# Changing a nanobody against a DUF4287 protein

The target is a DUF4287 domain-containing protein from the Terrabacteria group: MAKSKAGSRSIKEETVKAKTGKGWDEWFSILDQWDVKEQGHTKTAAYLRSQYALSPWWSQAVTARYEWEHGLKQAESD

The starting nanobody is: QVQLVESGGGLVQTGDSLRLSCAASGRTSGIVIMGWFRQAPGKERELVAAIPLSNGETYYADFAKGRFTISRDNAKNMLYLRMSSLKPEDTAVYYCAAIRLTRTGGTVKLEEYWGQGTQVTVSS

The site combines an extended stretch near the target's N-terminus (G7 to I11) with a helical surface including H41, R49, W57, Q60 and W68. The binder's CDR3 and adjoining framework run along the extended stretch, and all three CDR loops meet the helices.

Nothing here was measured: every structure and outcome comes from computational prediction. Each round changes the parent, the best design so far. Changes are always in the binder, and numbering is sequential along each chain, without an antibody numbering scheme.

## Round 1: G30N

Q: What does G30N do in CDR1?

A: It gives a predicted gain. Glycine only grazes target E76, whereas asparagine rests against target A75 and E76 and hydrogen-bonds to the E76 backbone. The added polar side chain probably helps anchor the loop. G30N enters the parent.

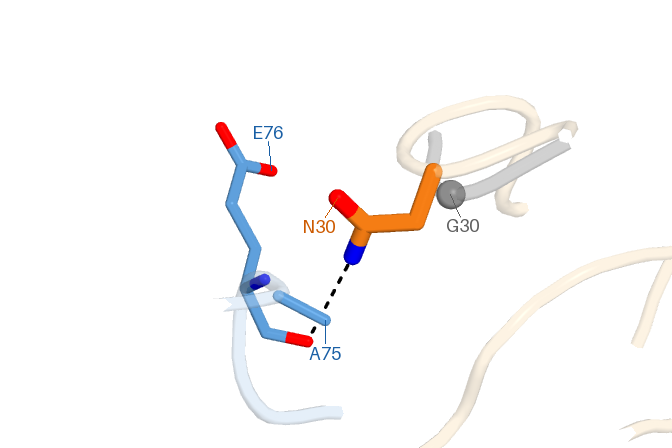
G30N near target A75 and E76, with the old side chain gray, the new one orange and target residues blue. Each close-up shows one of several predicted models, with close polar atoms joined by dashes; the discussion ignores those that don't recur across predictions.

## Round 2: K109E/E111H

Q: How does K109E/E111H fare in CDR3?

A: The prediction is essentially unchanged, so the parent stays. Binder E109 only brushes target S10 and K12, forming no salt bridge. H111 sits closer against target S10 than glutamate did, but both positions seem peripheral.

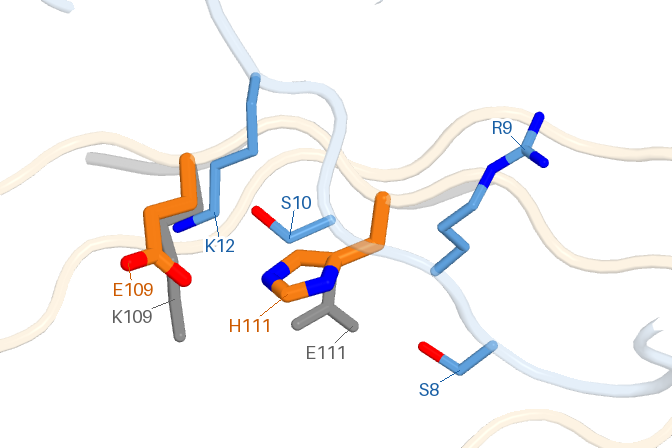
K109E/E111H beside target S8, R9, S10 and K12.

## Round 3: I33Y/P52D

Q: What follows from I33Y in CDR1 with P52D in CDR2?

A: The pair comes out behind in the prediction and is dropped. Tyrosine keeps isoleucine's contacts with target W57 and Q60. Aspartate trades proline's packing on target Q60 for a hydrogen bond to H41. The binder shifts, and its V32 loses target Q60 and A64. Either added bulk or the missing rigid proline could be responsible.

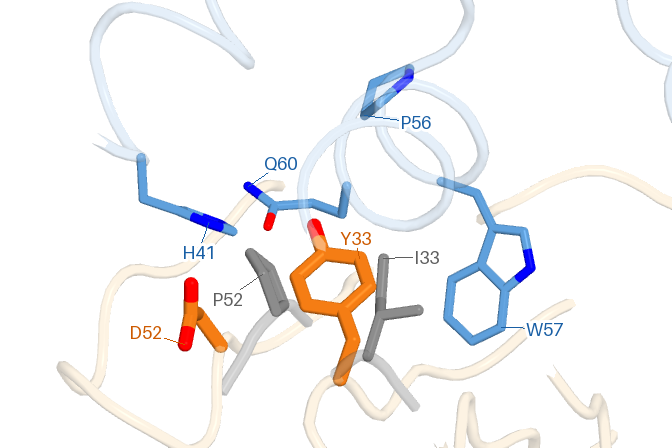
I33Y/P52D with target H41, P56, W57 and Q60.

## Round 4: S54R/E112D

Q: What is the effect of S54R in CDR2 with E112D in CDR3?

A: Predicted binding holds level, and the parent stays. Arginine remains against target H41 and adds a salt bridge to E67. The shorter aspartate keeps its backbone bond to target R9 but loses the R9 salt bridge and W57 hydrogen bond. These effects may cancel.

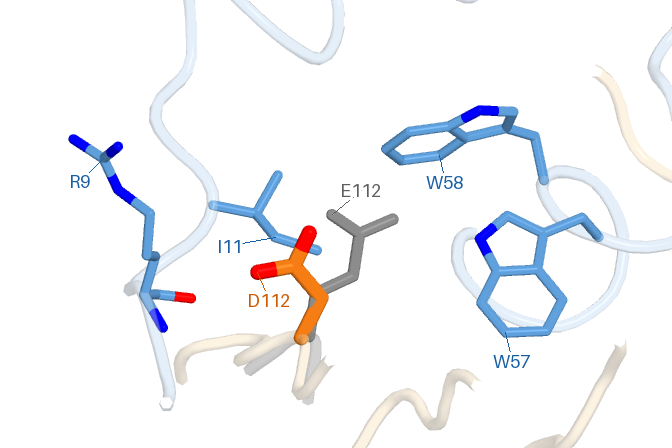
E112D with target R9, I11, W57 and W58.

## Round 5: N30H/V108D

Q: How does N30H in CDR1 fare with V108D in CDR3?

A: The result is a predicted loss, and neither is kept. Histidine lies against target W68 and E76 without asparagine's backbone hydrogen bond. Valine touched target W68 and E69, while aspartate keeps only W68. Repulsion from acidic E69 is plausible, though neither change is isolated.

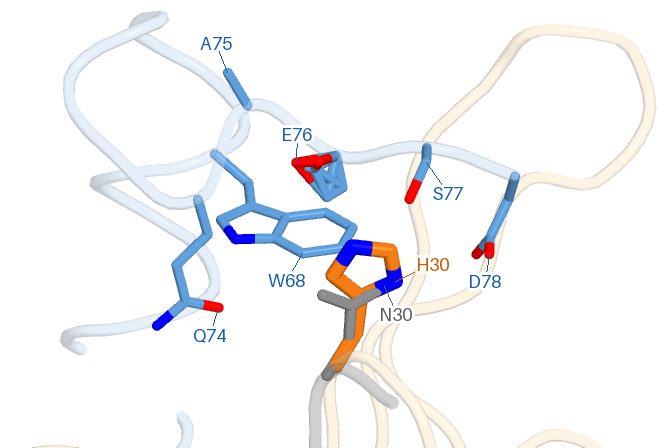
N30H near target W68 and Q74 through D78.

## Round 6: E111H

Q: What does E111H do alone?

A: It makes no real difference to the prediction, so the parent stays. Glutamate skims target S8 through S10, and histidine settles against S10. Neither the charge nor this small contact appears to matter much.

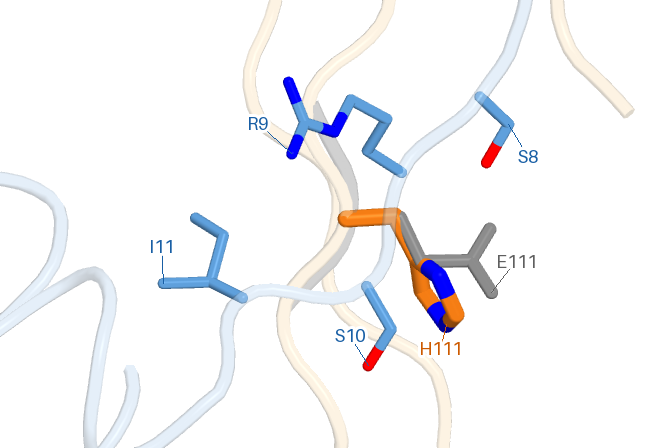
E111H beside target S8 through I11.

## Round 7: R103L

Q: What happens with R103L in CDR3?

A: It ties with the parent in the prediction and is not kept. Arginine lightly touches target W68, Q74, S77 and D78. Leucine's backbone hydrogen-bonds to that of target D78, but this chain end may be too mobile to offer much grip.

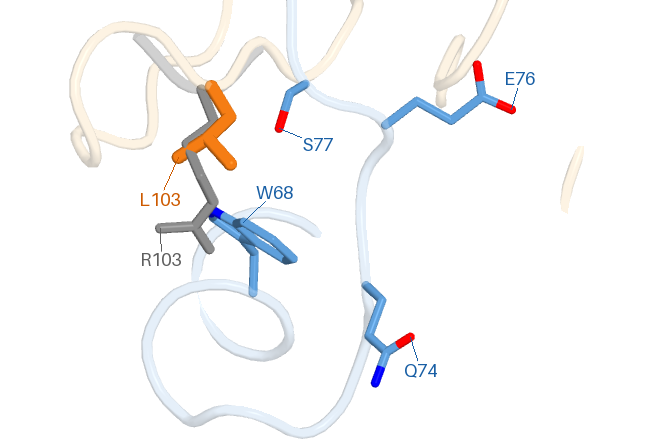
R103L near target W68, Q74, E76 and S77.

## Round 8: L101I/E111H

Q: How does L101I in CDR3 combine with E111H?

A: The pair is predicted to strengthen binding, and both enter the parent. Like leucine, isoleucine lies against target A64 and W68, while binder H111 stays marginal. Since E111H alone was neutral, L101I is the likelier cause. Its different branching may fit better, but the contacts do not show why.

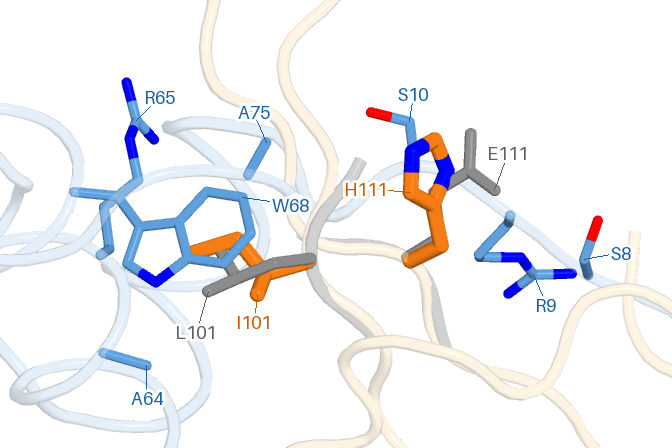
L101I/E111H with target S8 through S10, A64, R65, W68 and A75.

## Round 9: V108W

Q: What does V108W do in CDR3?

A: It is predicted to weaken binding and is dropped. Valine nestles against target R65, W68 and E69, and tryptophan adds hydrogen bonds to them. However, binder I101 loses target A64, and binder R103 loses its bond to the target W68 backbone. The large ring probably displaces its neighbours.

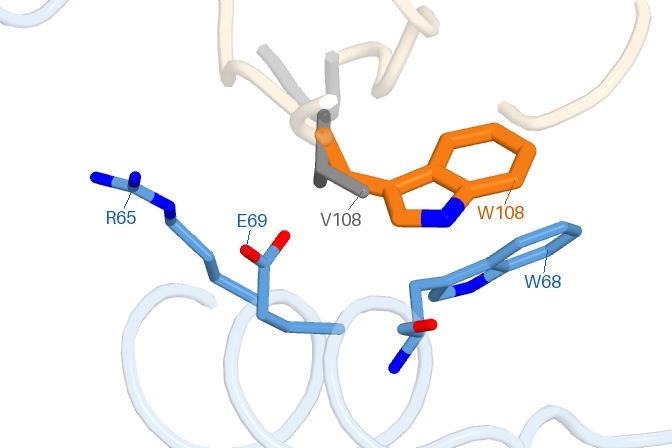
V108W with target R65, W68 and E69.

## Round 10: A50S/S54D

Q: What comes of A50S/S54D in CDR2?

A: A large predicted loss, so the parent stays. Serine reaches target W57, where alanine had no steady contact, but aspartate loosens the contact with target H41. Binder Y59 also loses its hydrogen bond and packing with target R49. That disruption may explain the loss, though either change could cause it.

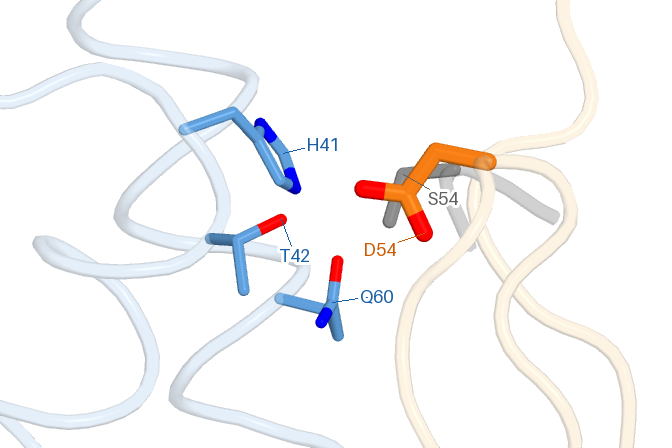
S54D near target H41, T42 and Q60.

## Round 11: I99Y/T102L

Q: How does I99Y/T102L fare in CDR3?

A: It comes out far behind in the prediction and is discarded. Tyrosine keeps isoleucine's contacts with target I11 and W57, hydrogen-bonds to W57 and reaches W58 and A61. Position 102 stays marginal. Binder V32 and I101 lose target Q60 and A64 respectively, suggesting that the ring crowds the interface.

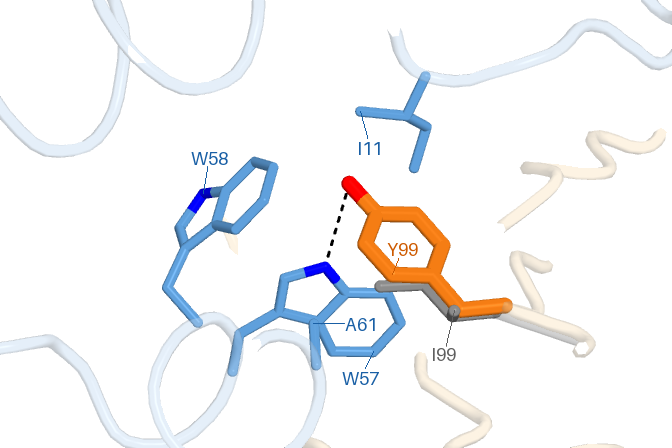
I99Y with target I11, W57, W58 and A61.

## Round 12: N30Y

Q: What is the effect of N30Y?

A: Predicted binding stays about the same, as does the parent. In this parent, asparagine lies against target W68 and E76 without its earlier hydrogen bond. Tyrosine touches the same residues, so this edge apparently has room for a ring.

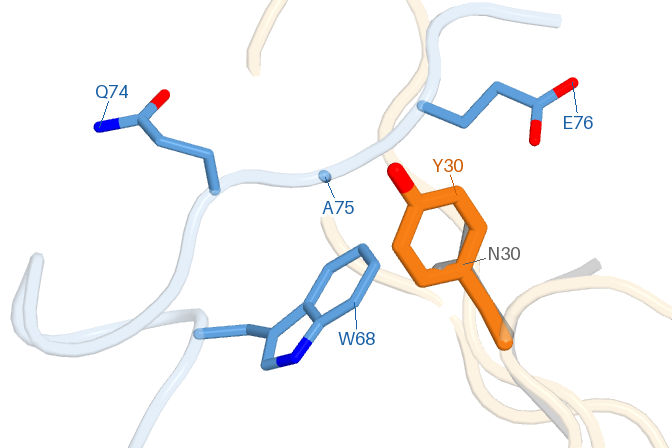
N30Y near target W68, Q74, A75 and E76.

## Round 13: I99M

Q: What happens with I99M?

A: The prediction is level, and isoleucine stays. Methionine preserves packing against target I11 and W57 and reaches A61. A flexible hydrophobic chain may adapt to this space more easily than tyrosine's rigid ring.

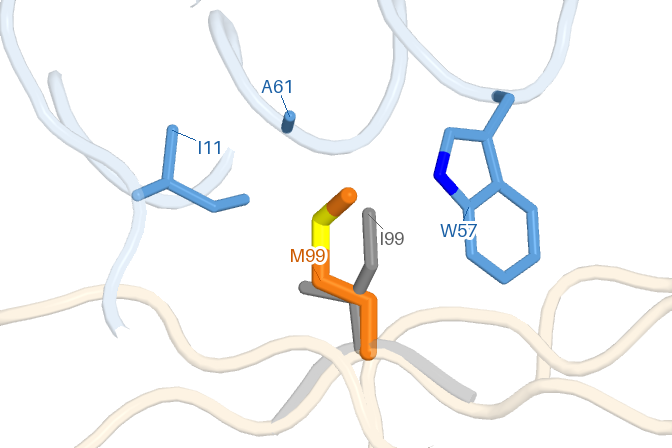
I99M with target I11, W57 and A61.

## Round 14: I33E/S54N

Q: What follows from I33E/S54N?

A: The predicted loss is large, and both are dropped. The parent's I33 covers target W57 and Q60, and its S54 meets H41. The variant cannot be placed reliably, so its contacts are unknown. Burying a charge against target W57 is a plausible cause, but S54N may contribute.

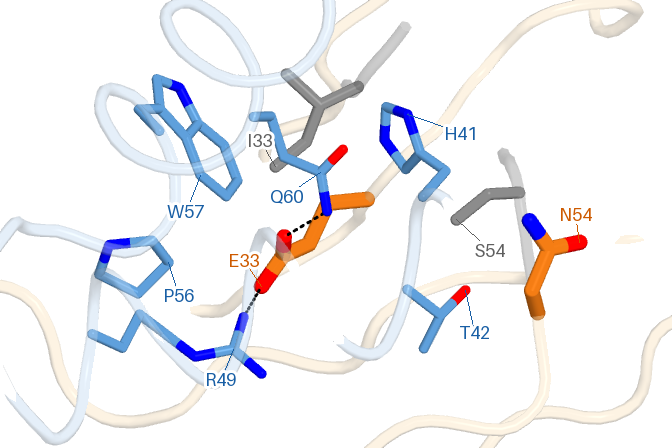
I33E/S54N with target H41, T42, R49, P56, W57 and Q60.

## Round 15: A97S/L110F

Q: How does A97S/L110F fare in CDR3?

A: It is predicted to weaken binding greatly and is not kept. Serine still meets target W57, and phenylalanine retains leucine's contacts with target I11, W24, A61 and R65. The contacts do not explain the loss, though a buried hydroxyl or an oversized ring might.

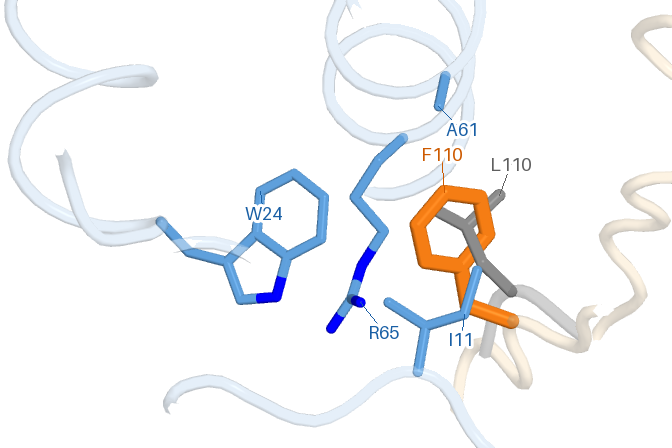
L110F with target I11, W24, A61 and R65.

## Round 16: N55S/H111T

Q: What does N55S in CDR2 do with H111T?

A: The pair comes out ahead in the prediction, and both are kept. Serine gives up asparagine's hydrogen bond to target T42, while binder S54 gains one to target H41. Threonine remains loosely beside target S8 through S10, and its branched shape may suit the extended backbone. Neither change can be credited separately.

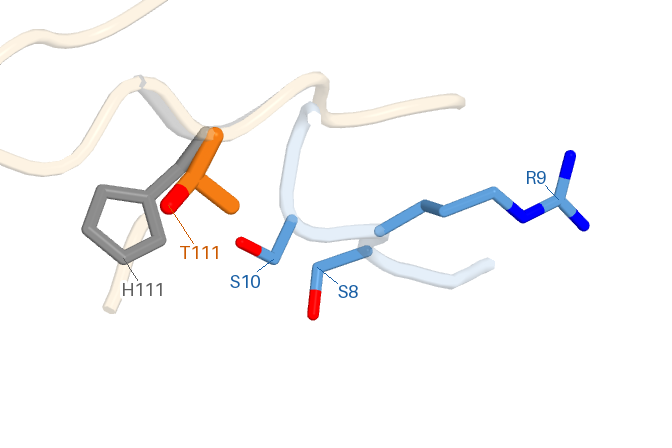
H111T beside target S8, R9 and S10.

## Round 17: L110D

Q: What is the effect of L110D?

A: It brings a predicted loss, so leucine stays. Aspartate keeps the backbone bond to target I11 and forms a salt bridge with R65, but loses W24 and A61. The charge pair apparently cannot replace hydrophobic filling of this pocket.

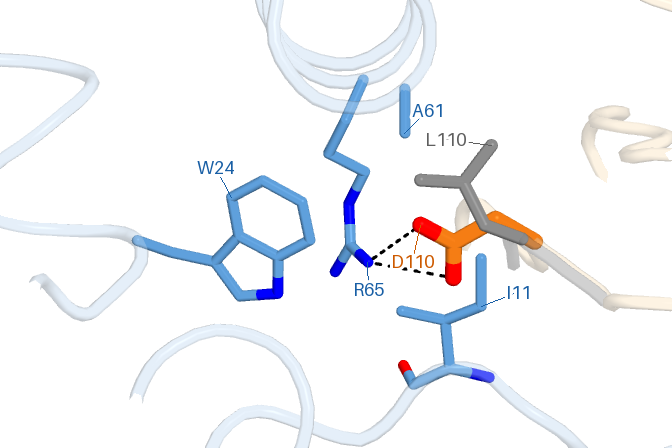
L110D with target I11, W24, A61 and R65.

## The final design

The best design, from round 16, carries G30N/N55S/L101I/E111T relative to the start. It comes out far ahead of the start in the prediction, with a confidently modelled interface.

Its sequence is: QVQLVESGGGLVQTGDSLRLSCAASGRTSNIVIMGWFRQAPGKERELVAAIPLSSGETYYADFAKGRFTISRDNAKNMLYLRMSSLKPEDTAVYYCAAIRITRTGGTVKLTEYWGQGTQVTVSS

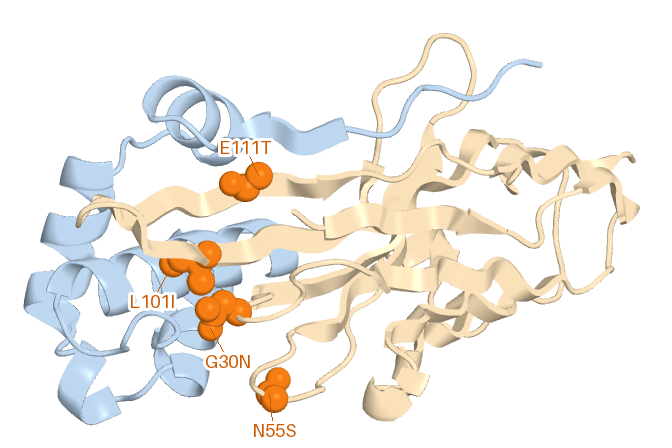
The final complex, with the target pale blue, the binder pale orange and side chains differing from the start as orange spheres.

## What this target wants

The predictions favor a hydrophobic centre, with binder I33, F37, L47, A97 and I99 around target W57, and L110 in the pocket formed by target I11, W24, A61 and R65. Methionine is tolerated at 99. Compact aliphatic side chains, binder I101 and V108, suit the surface around target W68.

The favored design also pairs the backbones of binder L110, E112 and W114 with target I11, R9 and G7. In CDR2, it keeps P52 against target Q60, a small serine at 54 bonding to target H41, and Y59 bonding to target R49. At the edges, binder position 30 accepts asparagine or tyrosine, while 103, 109 and 111 appear permissive.

The predictions disfavor tryptophan at binder position 108 and aspartate at 110. Evidence from paired changes also cautions against aromatic rings at 33, 99 and 110, serine at 50 and 97, and acids at 33, 52, 54 and 108. An added hydrogen bond or salt bridge is not favored when it costs the surrounding packing.